# Fitting a minibinder to a DUF3800 protein

The target is a DUF3800 domain-containing protein from Mycoplasmatota, or possibly one domain of it: MKNIDKKDKEQVIRFYFDDAGVFNKNSNDNVFVYAGFYFLDDSDLLKTHNKFLYMENKLRKSFYIYKNLKELKASKIKFEHKEKIFNIVDSSSVILVATFIKDINTQILEEKSSIGRFKDFMIKRLIRTTLEKLVIENKLDINKKLNIRLNLDQQTTKSNGYYSLEKLIAEDLKGTSNPEYNDTLFFDVDINLKYWNSAFKPIIRASDLIANLSYNYLNYLQKTKINNILNQTYNLIFVPQNQIKKIKNITHY

The starting design is a 67-residue minibinder: MTKEELEKEIRKKARKKLKELGINAKKFRFKLELKGSNKKYAVYHAEVFLDDGDEYKFLFRIRKKKR

The site of interest on the target includes a helix carrying Glu132, Val135 and Ile136, and a loop carrying Tyr181, Asp183, Thr184, Leu185 and Phe187. Asn242, Ile244 and Lys248 add to this mix of greasy and polar surface. All the structures and outcomes here are computed predictions, and none comes from an experiment.

Each mutant is built on the running best, initially the starting design, which the model cannot place reliably on the target. Changes are always to binder residues.

## The binder's strands and their surroundings

The first mutant changes Lys13 to Tyr, Gly36 to Lys, Asn38 to Tyr and Lys57 to Met. Modeling suggests that this loosens binding compared with the running best. The changes span the helix, the first and third strands and a loop, but with no dependable pose, no contact explains the result.

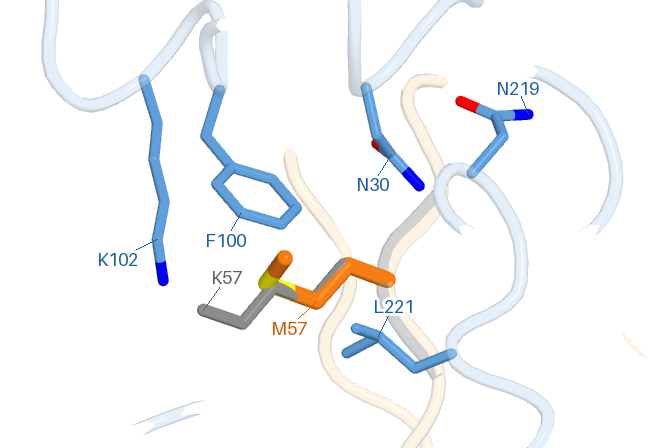
Lys57 to Met near target Asn30, Phe100 and Leu221, with the old binder laid onto the new pose, the old side chain gray, the new one orange and target residues blue. Throughout, dashed lines are the polar contacts of just the one model drawn; the text follows the consensus of the predictions, so the two can differ.

Following Lys35 to Val, Gly36 to Lys, Asn38 to Leu and Phe60 to Lys, the target is expected to be bound less well than by the running best. Charged and greasy groups are reshuffled on the strands and loop, and the binder's position stays uncertain.

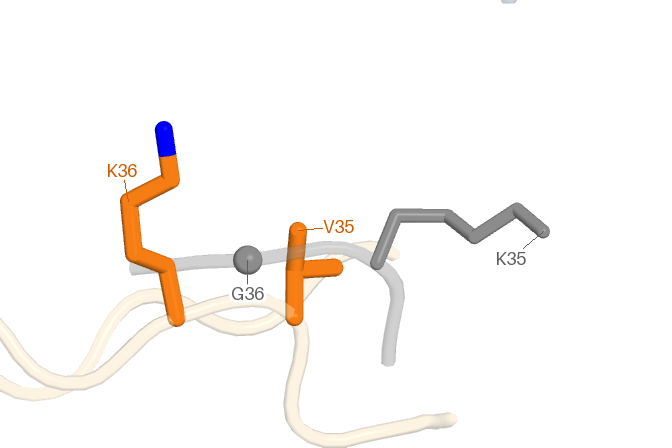
Lys35 to Val and Gly36 to Lys, with the old binder overlaid on the new pose and no target residue near enough to draw.

With Tyr41 to Val, His45 to Met and Leu59 to Tyr, predicted affinity falls below that of the running best. The second strand gives up rings and the third gains one, again without a trustworthy interface.

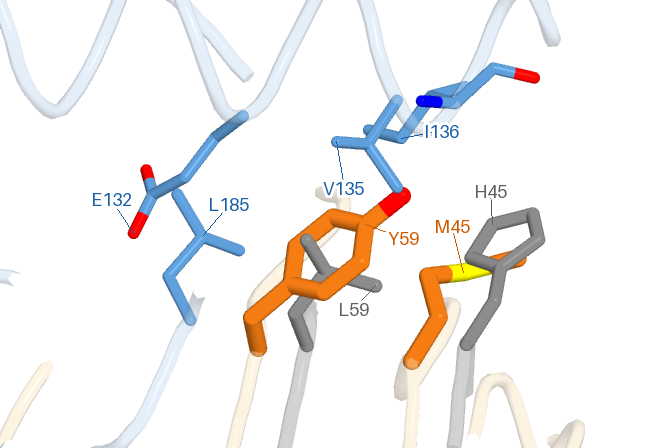
Leu59 to Tyr and His45 to Met beside target Glu132, Val135, Ile136 and Leu185.

The mutant combining Lys35 to Arg, Val43 to Leu and His45 to Ser is predicted to associate less readily than the running best. It keeps the first strand's charge and resizes side chains on the second, but its placement is too doubtful to interpret.

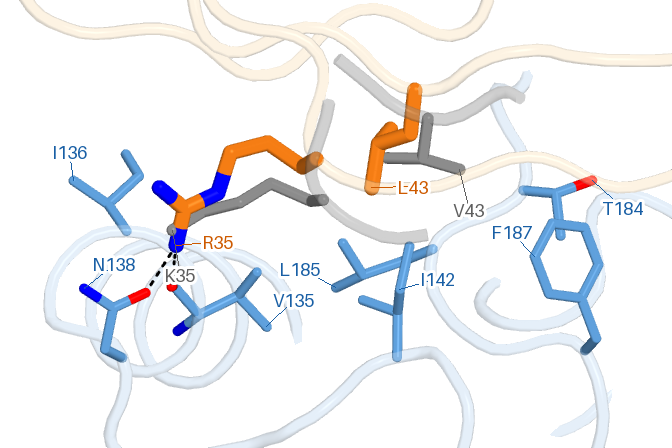
Lys35 to Arg and Val43 to Leu with target Val135, Asn138, Ile142 and Phe187.

In the mutant with Glu33 to Asp and Val43 to Glu, the computed hold on the target is weaker than in the running best. Both replacements generally suit strands less well, so the fold may suffer, though no reliable complex supports that inference.

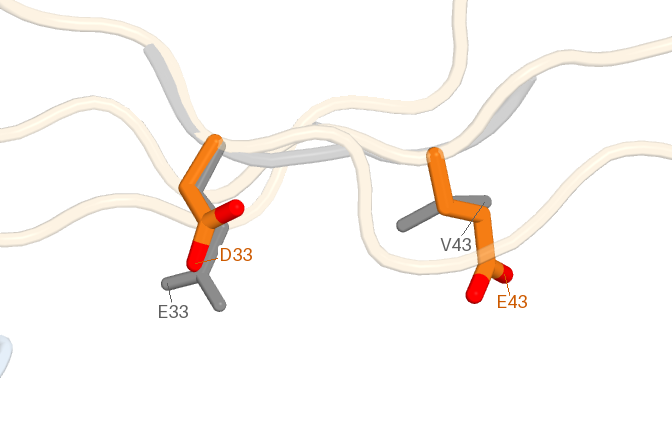
Val43 to Glu and Glu33 to Asp, with the old binder overlaid on the new pose and no target residue within drawing range.

The model suggests that Gly36 to Trp and Arg61 to His together loosen binding relative to the running best. Adding bulk to the first strand and removing charge from the third leaves the pose unresolved.

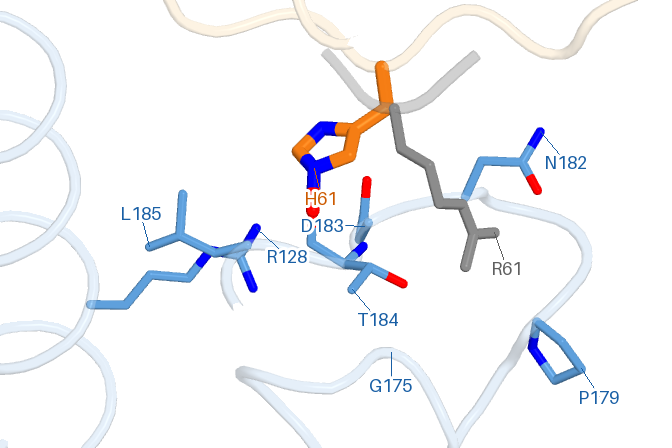
Arg61 to His among target Gly175, Asp183 and Thr184.

After Asn24 to Lys in a loop, plus Phe30 to Leu, Lys31 to Arg and Leu34 to Pro in the first strand, binding is expected to be worse than for the running best. Proline lacks the backbone NH used in strand pairing, a possible liability, but there are no credible contacts to consult.

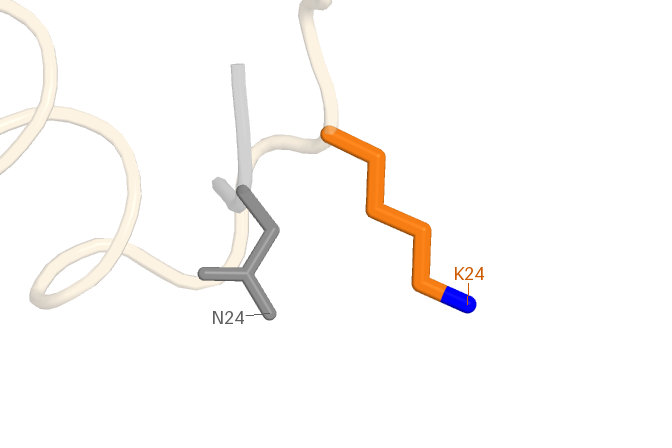
Asn24 to Lys, with no target residue close enough to show.

For Gly36 to Tyr, Asn38 to Val and Phe60 to Asn, computed affinity is lower than for the running best. The docking is still uncertain. Larger residues at position 36 keep appearing in losing mutants, but always alongside other changes.

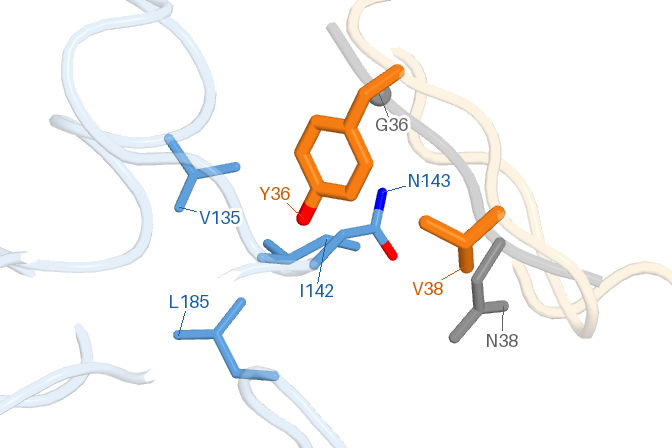
Gly36 to Tyr and Asn38 to Val near target Val135, Ile142 and Asn143, with the old binder overlaid on the new pose.

## The binder's helix and third strand

A mutant carrying Leu21 to Tyr in the helix, with Ser37 to Val, Leu59 to Val and Phe60 to Tyr in the strands, is modeled as associating less readily than the running best. It has no convincing placement to explain why, and the starting design remains the running best.

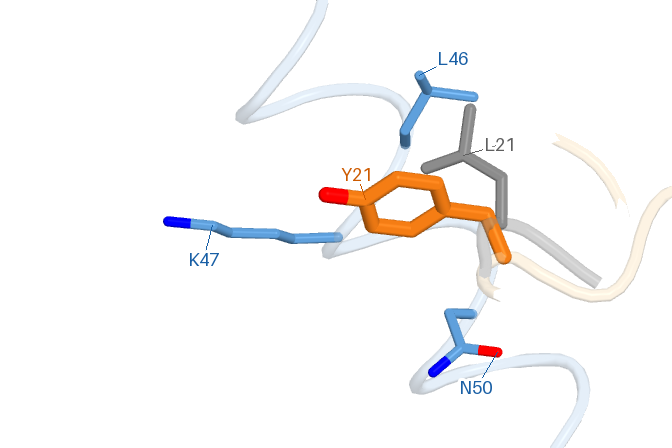
Leu21 to Tyr near target Leu46, Lys47 and Asn50, with the old binder overlaid on the new pose.

With Glu20 to Arg and Lys57 to Asp, the predicted hold on the target is stronger than in the running best. A defined pose now emerges: Arg20 on the binder's helix rests against target Tyr181, and Asp57 on its third strand lies against target Ile136.

Arginine's flat, positive tip often pairs well with aromatic rings, and it may suit a loop bearing target Asp183 better than glutamate does. Aspartate is a less obvious partner for isoleucine, so that contact explains little. Neither charge reversal can take the credit alone, and both carry forward.

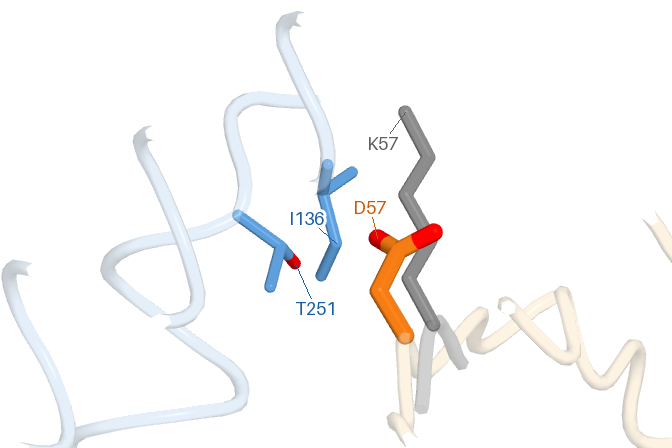
Lys57 to Asp with target Ile136 and Thr251.

The next mutant changes Lys16 to Arg, Lys17 to Arg, Ser37 to Glu and Leu59 to Phe. The modeled complex suggests much tighter binding than for the running best. On the binder's helix, where neither lysine had a lasting contact, Arg17 leans on target Tyr181 and forms a salt bridge with Asp183, while Arg16 only grazes target Glu180.

Binder Phe59 keeps leucine's contacts with target Glu132, Val135 and Ile136 and also reaches Leu185, plausibly because the larger ring covers more of this greasy patch. Binder position 37 holds its backbone hydrogen bond to target Asn143 with either side chain, though binder Lys35 loses a hydrogen bond to the backbone of target Ile136. All four changes join the running best.

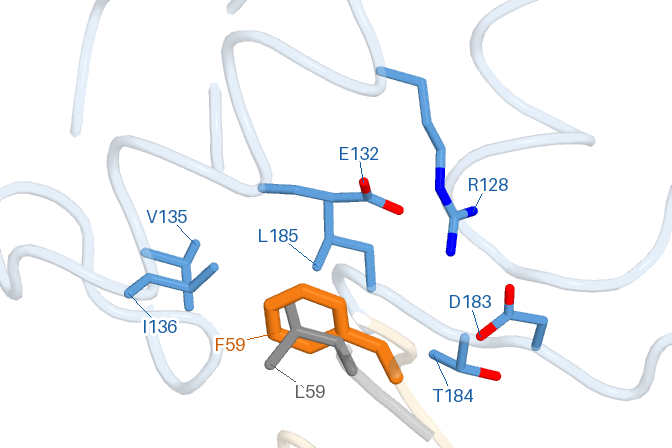
Leu59 to Phe among target Glu132, Val135, Ile136 and Leu185.

Following Lys19 to Arg, Glu37 to Ser, Asp57 to Lys and Phe59 to Leu, the target is expected to be bound far worse than by the running best. The pose becomes unreliable, taking with it the clear contacts of binder positions 57 and 59 around target Ile136.

Ser37 and Leu59 were compatible with a defined pose earlier, and Lys19 had no regular partner on the target. Suspicion therefore falls on the return of Lys57, although this mutant does not isolate it. None of these changes is kept.

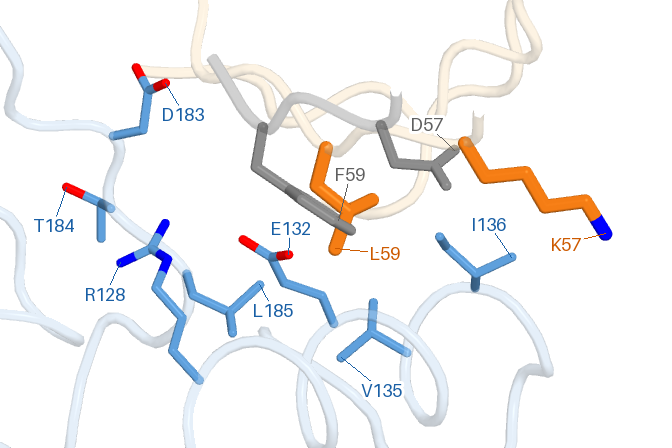
Phe59 to Leu and Asp57 to Lys with target Glu132, Val135, Ile136 and Leu185.

## The target loop around Asp183

With Arg17 to Asn, Lys39 to Glu and Phe60 to Leu, predicted affinity improves over the running best. Binder position 17 trades its salt bridge and its contact with target Tyr181 for a hydrogen bond to target Asp183. Binder Arg16 takes over the salt bridge to Asp183, binder Arg20 hydrogen-bonds to the backbone of Tyr181, and binder Asp54 gains a salt bridge with target Lys248.

The shorter asparagine may leave the neighboring arginines room to engage the loop. The other changes could still matter indirectly, although binder position 39 remains without a stable contact and position 60 still just brushes target Asp183. All three carry forward.

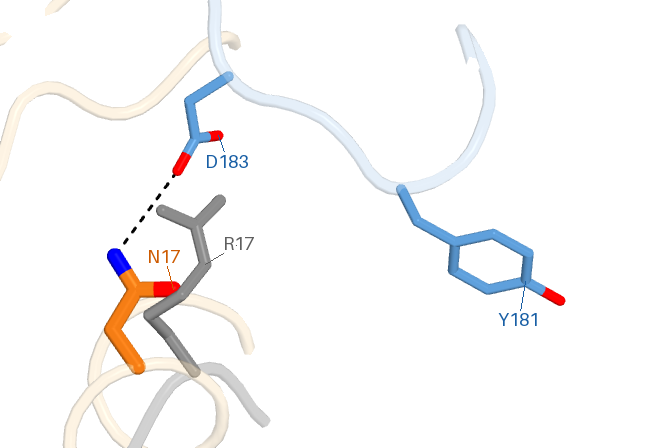
Arg17 to Asn beside target Tyr181 and Asp183.

In the mutant with Arg16 to Val, Asp54 to Val and Arg61 to Thr, the computed hold is far weaker than in the running best. The valines cannot form the salt bridges to target Asp183 and Lys248. The pose shifts, and binder position 54 and Tyr56 both lose touch with target Ile244.

Binder Thr61 still contacts target Asp183 and Thr184 but lacks arginine's hydrogen bond to the backbone of target Gly175. Short, neutral side chains probably give up too many polar anchors at once, and the mutant is dropped.

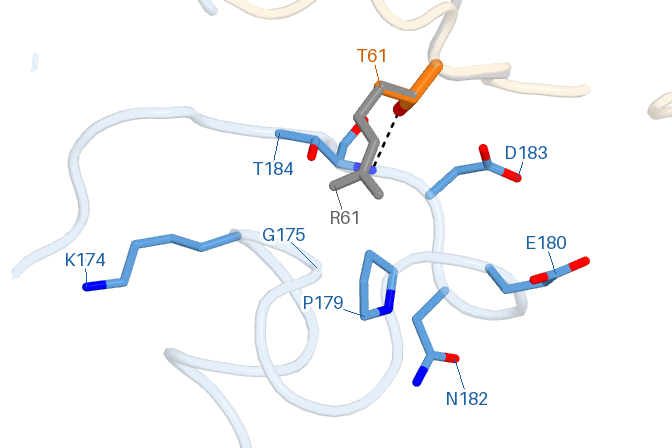
Arg61 to Thr with target Gly175, Asp183 and Thr184.

## The target helix around Val135 and Ile136

Another mutant changes Arg20 to Lys, Lys35 to Ile, His45 to Asn and Glu55 to Asp. The modeled complex suggests much looser binding than for the running best. Before, binder Lys35 hydrogen-bonded to target Asn138 and the backbone of Val135, while binder His45 sat against target Ile136.

Now the binder lies differently, with its Ile35 against target Ile108, Phe118 and Phe121, and its Asn45 also against Phe121. Binder Lys20 has no lasting contact, and position 55 exchanges a glancing touch on target Ile244 for one on Gln241. Isoleucine's side chain cannot donate hydrogen bonds, which may help dislodge the binder, but the blame cannot be divided. The running best stands.

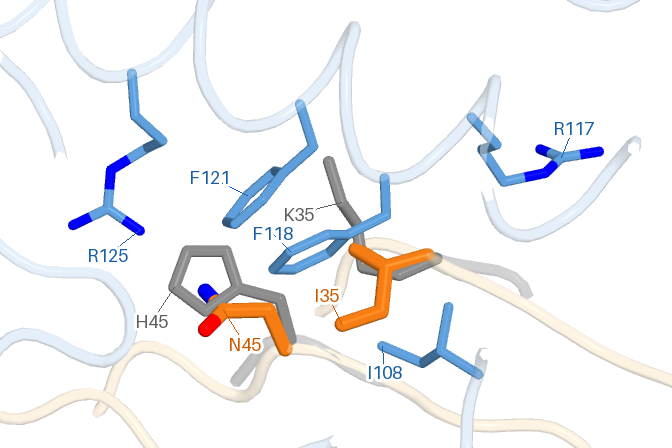
Lys35 to Ile and His45 to Asn near target Ile108, Phe118 and Phe121, with the old binder overlaid on the new pose.

## The whole interface

The overall best carries Lys16 to Arg, Lys17 to Asn, Glu20 to Arg, Ser37 to Glu, Lys39 to Glu, Lys57 to Asp, Leu59 to Phe and Phe60 to Leu. It has a confidently modeled interface and is predicted to bind far better than the start.

Its sequence is: MTKEELEKEIRKKARRNLKRLGINAKKFRFKLELKGENEKYAVYHAEVFLDDGDEYDFFLRIRKKKR

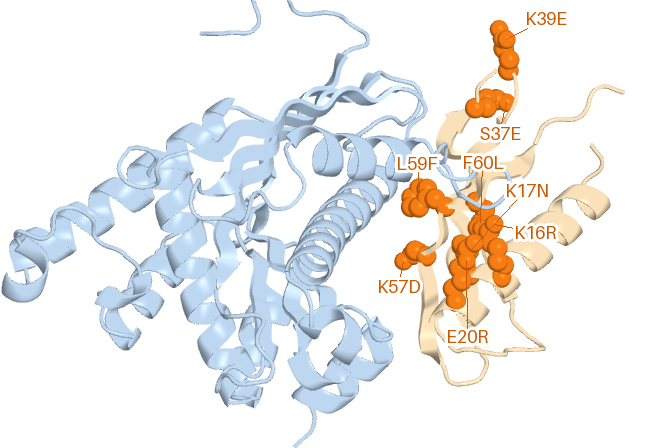
The final complex, with the target pale blue, the binder pale orange and side chains that differ from the start as orange spheres.

The predictions favor a binder helix that offers positive charge and hydrogen-bond donors to target Tyr181 and Asp183, here Arg16, Asn17 and Arg20. The long Arg61 reaches the same loop from the binder's third strand. For the target's greasy surface, they favor an aromatic ring at binder position 59 against Val135, Ile136 and Leu185, with binder His45 and Asp57 also meeting Ile136, and binder Asn38, Tyr41 and Val43 covering target Phe187.

Elsewhere, the favored design has a donor at binder position 35 for target Val135 and Asn138, an acid at 54 for target Lys248, and a tyrosine at 56 for target Asn242 and Ile244. Because changes always come in groups, the cautions are inferences too: the predictions argue against short, neutral replacements at 16, 54 and 61, a purely hydrophobic residue at 35, and lysine at 20 or 57.